# A nanobody against a Symploca calcium-binding protein

Target, a calcium-binding protein from an unclassified Symploca, possibly a single domain: MSYFLRLISLEANQTGADGFFNDDDETYIQLNGERIWEDDLETGDVVFFDDTDGFVDDIENSFFFEDFVTVSLYDEDEGLFGITEVGGNDDFLGSHIIQPTTIEPFIEVINLSESGSEYTLTYEVTSWLAV

Starting binder, a 123-residue nanobody: QVQLQESGGGLVQAGGSLRLSCTTSGLTSNLKMVSWFRQAPGEEREFVGAIYWSGGSTDYADSVKGRFTISRDNAKNTFYLQMNSLKTEDTAVYYCAAFLFLPGSGTIAKVYWGQGTQVTVSS

The two are predicted to dock like this:
């Protein structure tokens, strides 16, 4: 079964348990391991995905998948002295498997809460029926 | 930067024919397919048909099978929707869309939409 994914919003309820993360670290979204969106987020920020801002290569907020897709959130570590090639490892902030069980459009709200952080992601899934 | 622009829409009488064009730029070798969708007022956008990049096979919605044909002209970077035996229920805004595989996934595609072209079929 084929589907369209559209991101609606991402709320940064807590960007780190004790403030270890800073505004030099980017938050990014992956679909099946591929980075598709990134931005600098602070606690209290809400992103609405209503334009191409933050989307990698200015891609549109419309993604096609079959059966299921894994959405993952990371915080990019710049490493020592602001050089990502030295000593930096990205923090995993959570993941969710989107596996629709209906042909009707739906909106889902999920929480991603790893590494002392808490984010709320909202997205829409619509089915595509090829004949 | 991938861009799609539809053209060729207009007013046509029932039983008539119309050809839509989807002129593209910035498509890459990871193109999966180009599809046509349509949306009538107050309705959700619905699938019309697709042409797959590899092999050039086509698929169509049941409501248009035998009346609509999708083709491509690689030299002009243009995809066509030939619409024959038009009915008033074919009245809609028609969109083309390009589906490009994300690198390394092979199962997820990013989707690029055109701006749409109006087709109005009068009785």
């Amino acid at each position: 079964m084929s589907y369209f994914l559209r991101l609606i919003s991402l709320e940064a309820n807590q960007t780190g348990a004790d403030g270890f993360f800073n505004d030099d670290d980017e938050t990014y979204i992956q679909l099946n391991g591929e980075r598709i969106w990134e931005d600098d987020l602070e606690t209290g920020d809400v992103v609405f995905f209503d334009d191409t801002d933050g989307f990698v290569d200015d891609i549109e907020n419309s993604f096609f998948f079959e059966d299921f897709v894994t959405v993952s959130l990371y915080d990019e570590d710049e490493g020592l002295f602001g050089i990502t090639e030295v000593g930096g490892n990205d923090d995993f902030l959570g993941s969710h498997i989107i596996q629709p069980t209906t042909i009707e459009p739906f909106i889902e709200v999920i929480n991603l809460s790893e590494s002392g952080s808490e984010y709320t992601l909202t997205y829409e899934v619509t089915s595509w029926l090829a004949v | 930067q991938v861009q799609l622009q539809e053209s060729g829409g207009g007013l046509v009488q029932a039983g008539g024919s119309l050809r839509l064009s989807c002129t593209t730029s910035g498509l890459t070798s990871n193109l999966k397919m180009v599809s046509w969708f349509r949306q009538a007022p107050g309705e959700e956008r619905e699938f019309v048909g697709a042409i797959y990049w590899s092999g050039g096979s086509t698929d169509y919605a049941d409501s248009v099978k035998g009346r609509f044909t999708i083709s491509r002209d690689n030299a002009k970077n243009t995809f066509y929707l030939q619409m024959n035996s038009l009915k008033t229920e074919d009245t809609a805004v028609y969109y083309c869309a390009a589906f490009l595989f994300l690198p390394g996934s092979g199962t997820i595609a990013k989707v690029y939409w055109g701006q749409g072209t109006q087709v109005t079929v009068s009785s």

The site centers on the target's strand from Ser62 to Glu66, with Phe4, Asn32, Glu34, Ile36 and Trp128 nearby. The binder's CDR3 pairs with this strand, while CDR1 and framework residues lie against Trp128. Numbering is sequential along each chain, not by an antibody scheme.

Every structure and binding verdict here comes from computation, not experiment. Each mutant alters the binder and is compared with the incumbent, the best design so far.

## CDR3 near the target's Glu34

Q: Leu102 rests on the target's Glu34 and Ile36, while Tyr112 grazes its Ile59 and Glu60. What does p.Leu102Ser/p.Tyr112Phe do?

A: It ranks far worse, with no reliable docking predicted. Serine may be too small and polar to cover Ile36, though the lost tyrosine hydroxyl could also matter.

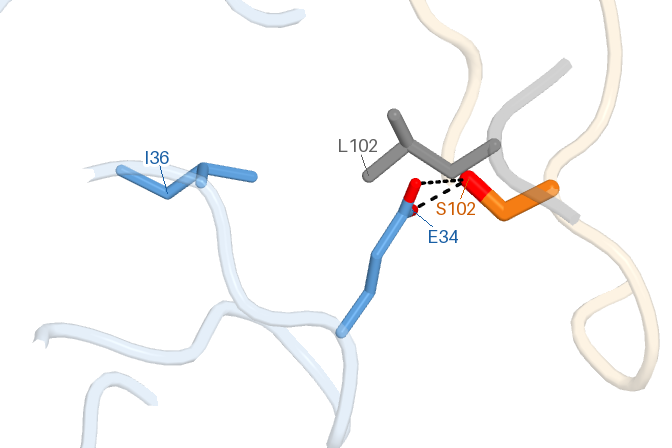
The p.Leu102Ser mutation beside the target's Glu34 and Ile36, with the old side chain gray, the new one orange and target residues blue. Each close-up shows one of several predicted models, with close polar atoms joined by dashes; some don't hold up in repeat predictions, and the text doesn't count them.

Q: With those same contacts at stake, how does p.Leu102Phe/p.Tyr112Asp fare?

A: Computed binding goes down sharply, and the binder's placement becomes uncertain. Phenylalanine may crowd leucine's space, or aspartate may repel the target's Glu60.

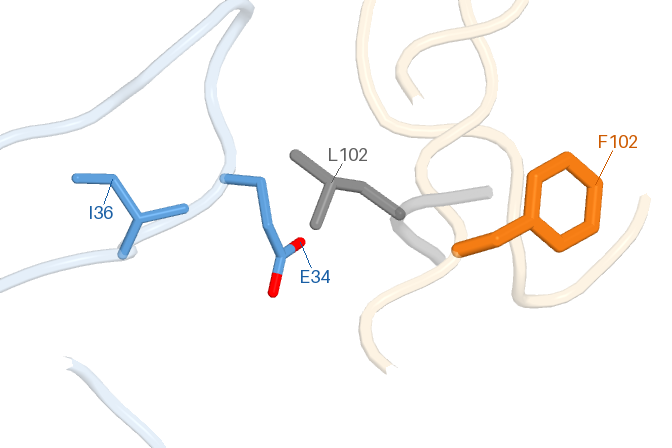
The p.Leu102Phe mutation with the target's Glu34 and Ile36.

Q: Asp59 in CDR2 has no lasting target contact, and Ser105 brushes the target's Glu34. What about p.Asp59Thr/p.Ser105Arg?

A: The pair is computed to be very unfavorable, leaving no dependable model of the complex. Arginine near glutamate looks attractive, and the contacts do not explain the result.

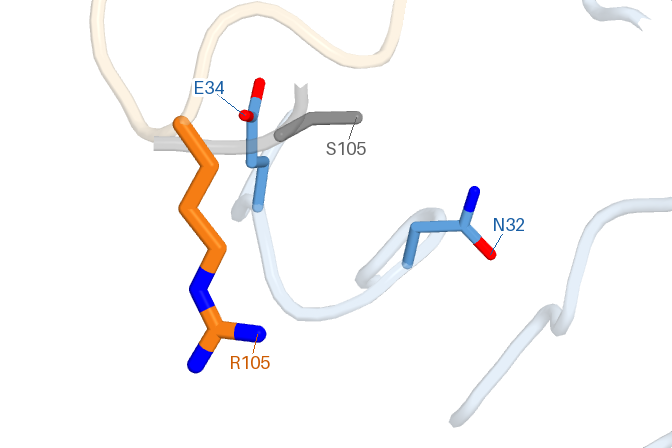
The p.Ser105Arg mutation with the target's Asn32 and Glu34.

## The target's Asn32 and Phe64

Q: Thr107 hydrogen-bonds to the target's Asn32. What follows from p.Thr107Asn?

A: Computed binding goes up, making this the incumbent. Asn107 keeps that bond and adds hydrogen bonds to the target's backbone at Glu66 and Phe68, one from its own backbone. The longer amide probably reaches more partners. The binder's Gln1 and Pro103 also gain contacts.

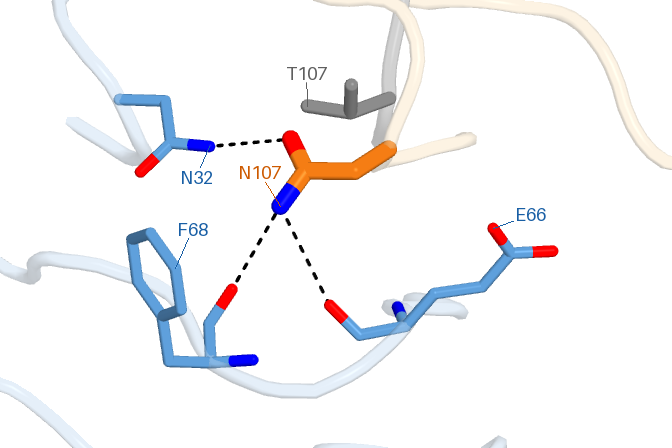
The p.Thr107Asn mutation with the target's Asn32, Glu66 and Phe68.

Q: Met33 in CDR1 lies against the target's Phe64 and Trp128. How does p.Met33Trp compare?

A: This mutant ranks far worse. Trp33 touches Phe64 but not Trp128, and the binder's Gln1, Lys32 and Pro103 lose contacts. A bulky, rigid ring probably fits poorly where a flexible chain sat.

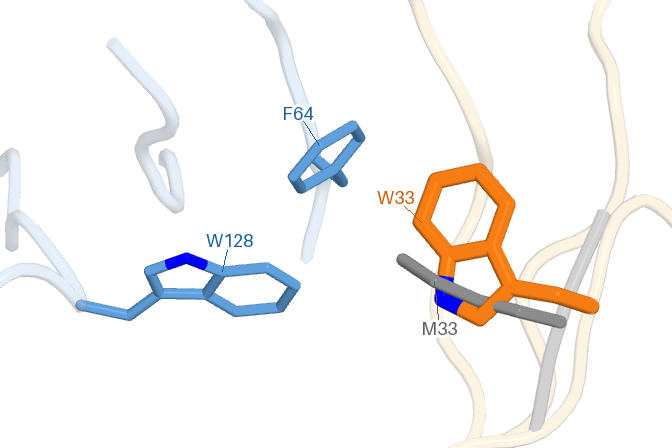
The p.Met33Trp mutation with the target's Phe64 and Trp128.

Q: Ile108 contacts the target's Leu31 and Phe65, while Ala109 touches its Phe64 and shares a backbone hydrogen bond with it. What comes of p.Ile108Val/p.Ala109Tyr?

A: The pair is computed to be favorable and is carried forward. Val108 meets the target's Leu31, Asn32 and Val69, and Tyr109 keeps both links to Phe64. The binder's Ser105 gains a backbone hydrogen bond to Asn32, though Asn107 loses its backbone pairing and Lys32 and Pro103 lose contacts. The loop may sit more snugly, but neither mutation can be credited alone.

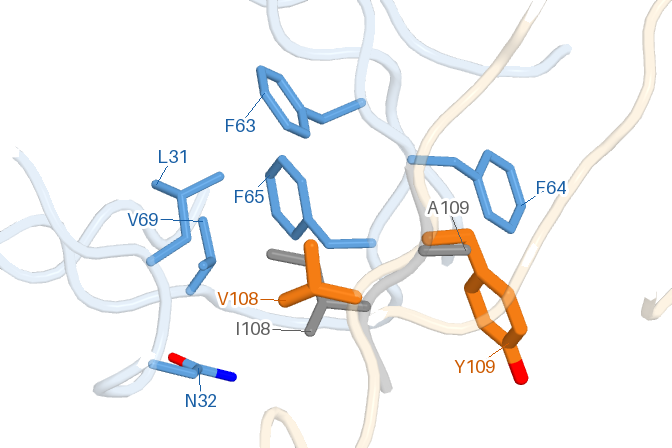
The p.Ile108Val/p.Ala109Tyr mutations with the target's Leu31, Asn32, Phe64, Phe65 and Val69.

Q: In this incumbent, Met33 touches the target's Trp128, and Asn107 only skims its Asn32 and Phe64 to Glu66. What does p.Met33Tyr/p.Asn107Ser bring?

A: Computed binding goes down steeply, and no trustworthy arrangement emerges. The tryptophan result casts suspicion on another ring at 33, although serine's shorter reach may contribute.

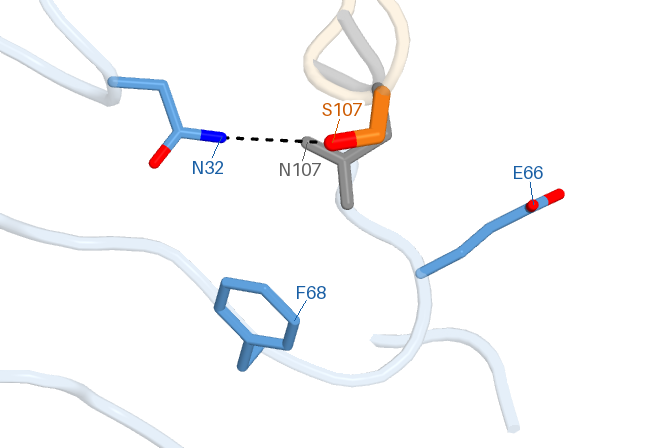
The p.Asn107Ser mutation with the target's Asn32, Glu66 and Phe68.

Q: Leu102 still covers the target's Glu34 and Ile36, and Tyr109 lies along its Phe64. How does p.Leu102Asn/p.Tyr109Asn do?

A: It ranks far worse and cannot be placed with confidence. Putting polar amides against two hydrophobic contacts is a plausible cause, with each one's share unknown.

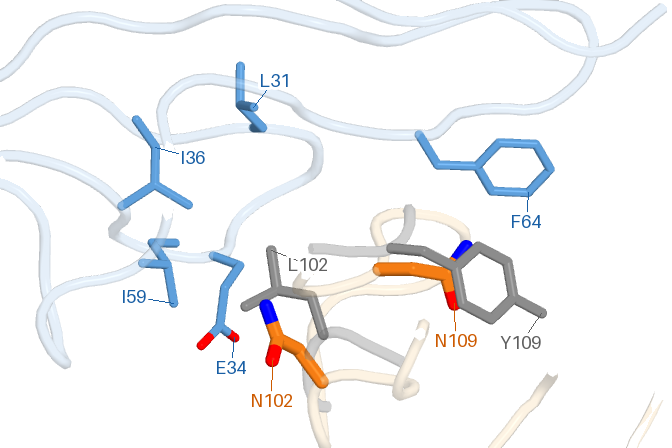
The p.Leu102Asn/p.Tyr109Asn mutations with the target's Glu34, Ile36 and Phe64.

Q: Val108 nestles against the target's Leu31, Asn32 and Val69. What is the effect of p.Val108Thr?

A: It is computed to be strongly unfavorable, with no convincing docked structure. Threonine has nearly valine's shape but trades a methyl for a hydroxyl, so this spot probably needs a nonpolar side chain.

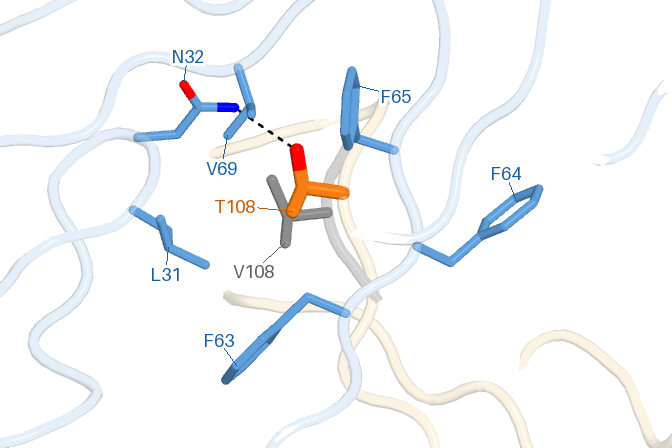
The p.Val108Thr mutation with the target's Leu31, Asn32 and Val69.

## CDR1 and the flanks of CDR3

Q: Neither Lys32 nor Phe101 of the binder now touches the target consistently. What happens with p.Lys32Tyr/p.Phe101Pro?

A: The mutant ranks better and becomes the incumbent. Neither new residue makes a steady contact, and Val108 loses the target's Leu31, so contacts do not explain the gain. Proline might stiffen CDR3 helpfully, but it is not tested alone.

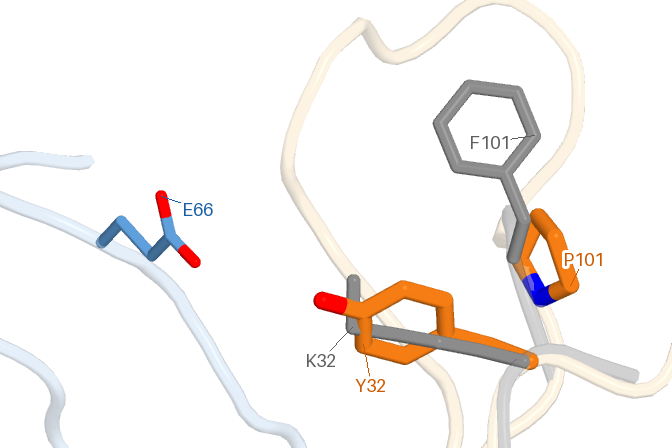
The p.Lys32Tyr/p.Phe101Pro mutations with the target's Glu66.

Q: Leu102 sits on the target's Glu34 and Ile36, and Tyr112 now leans on its Glu60. Where does p.Leu102Ile/p.Tyr112Asp land?

A: Computed binding goes down. Ile102 keeps Glu34 but exchanges Ile36 for the target's Phe63, and Asp112 places a negative charge near Glu60. Repulsion or the altered fit may outweigh contacts gained by the binder's Val108 and Trp113.

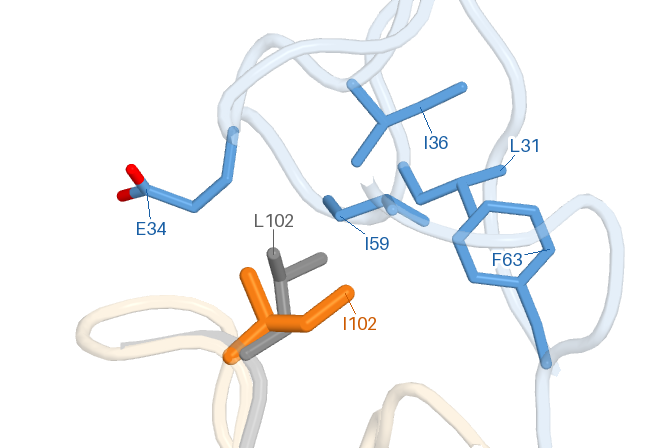
The p.Leu102Ile mutation with the target's Glu34, Ile36 and Phe63.

Q: Met33 contacts the target's Trp128, while Asn107 here hydrogen-bonds to its Asn32 and the Glu66 backbone. What does p.Met33Leu/p.Asn107Thr change?

A: The ranking is about level, so the incumbent stays. Leu33 keeps Trp128, whereas Thr107 only grazes its neighbors. Asparagine's earlier advantage may depend on the surrounding loop, or leucine may offset its loss.

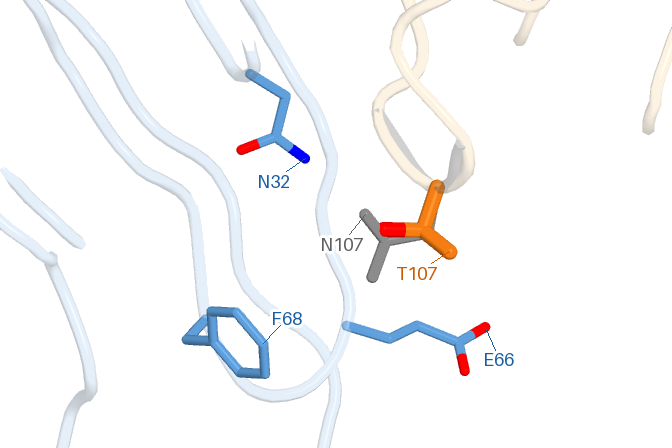
The p.Asn107Thr mutation with the target's Asn32, Glu66 and Phe68.

## The target's Trp128 and Phe4

Q: Ser35 in CDR1 just reaches the target's Trp128. What does p.Ser35Thr do?

A: Computed binding is essentially unchanged, and the mutation is not kept. Thr35 presses on Trp128 and Asn107 regains a hydrogen bond to the target's Phe68 backbone. An extra methyl seems to fit without adding much.

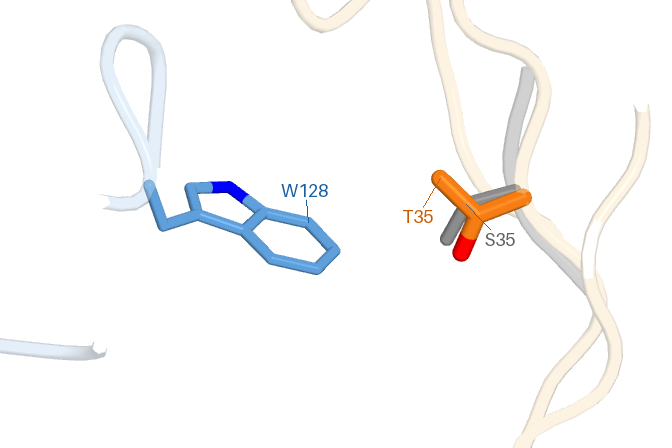
The p.Ser35Thr mutation with the target's Trp128.

Q: Ser35 skims the target's Trp128, and Phe99 in CDR3 contacts its Phe4, Phe64 and Trp128. How does p.Ser35Ile/p.Phe99Trp fare?

A: The combination is computed to be highly unfavorable. Ile35 touches Trp128 and Trp99 keeps all three partners, but the binder's Met33 loses Trp128 and its Phe37 loses Phe4. The added bulk probably pushes these neighbors off the target.

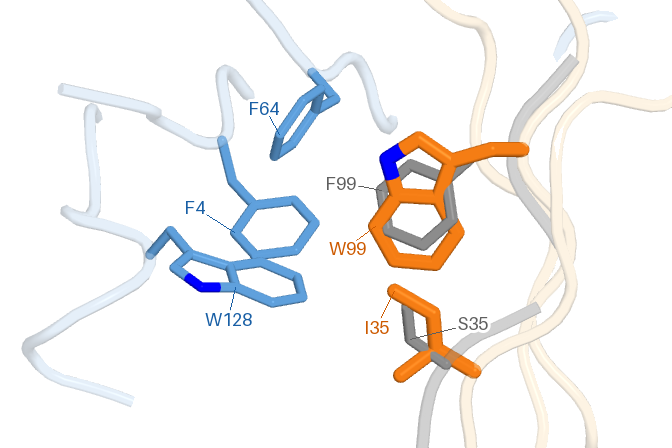
The p.Ser35Ile/p.Phe99Trp mutations with the target's Phe4, Phe64 and Trp128.

Q: Phe99 touches those three target rings, and Tyr109 pairs with and rests on Phe64. What about p.Phe99Leu/p.Tyr109Arg?

A: It ranks about the same and is set aside. Leu99 loses Phe4, while the binder's Ser35 closes on Trp128. Arg109 retains both links to Phe64, suggesting that the backbone bond and some packing matter more there than a ring.

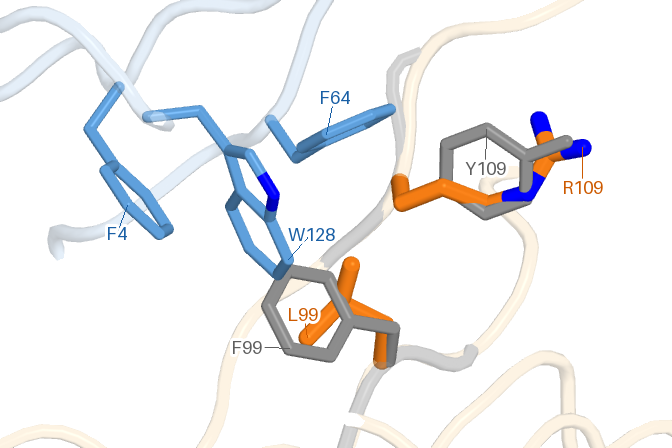
The p.Phe99Leu/p.Tyr109Arg mutations with the target's Phe4, Phe64 and Trp128.

## The CDR3 rim

Q: Pro103 makes only glancing contact with the target's Glu34. What results from p.Pro103Val?

A: The change is computed to be about neutral, and the incumbent stands. Val103 is just as peripheral, which probably explains the tolerance, although Asn107 gains a hydrogen bond to the target's Phe68 backbone.

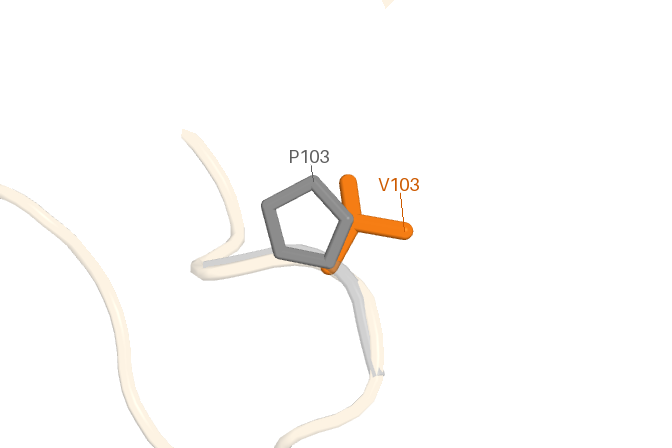
The p.Pro103Val mutation, with no target residue close enough to draw.

## What the target wants

The best design carries p.Lys32Tyr/p.Phe101Pro/p.Thr107Asn/p.Ile108Val/p.Ala109Tyr. It ranks far better than the start, with a confidently predicted interface.

Final sequence: QVQLQESGGGLVQAGGSLRLSCTTSGLTSNLYMVSWFRQAPGEEREFVGAIYWSGGSTDYADSVKGRFTISRDNAKNTFYLQMNSLKTEDTAVYYCAAFLPLPGSGNVYKVYWGQGTQVTVSS

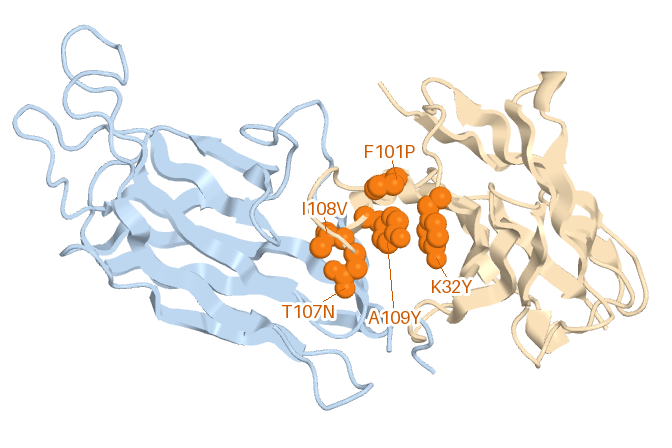
The final complex, with the target pale blue, the binder pale orange and side chains that differ from the start as orange spheres.

The predictions favor a CDR3 that pairs backbones with the target, binder positions 109 and 111 meeting its Phe64 and Ser62. Around this, the binder's Met33, Phe37, Phe47, Phe99, Val111 and Trp113 cover the aromatic patch of the target's Phe4, Phe64 and Trp128.

On the binder, they favor nonpolar valine at 108, leucine at 102, a flexible aliphatic chain at 33, a small residue at 35, and phenylalanine or leucine at 99. Asparagine at 107 offers useful hydrogen bonds, though its advantage is not constant, and 109 accepts tyrosine or arginine. Tyr32 and Pro101 help as a pair without steady contact.

The clearest things to avoid are a hydroxyl at 108 and a large ring at 33. Paired mutations also argue, less firmly, against polar residues at 102, extra bulk at 35 and 99 together, and a negative charge at 112 beside the target's Glu60.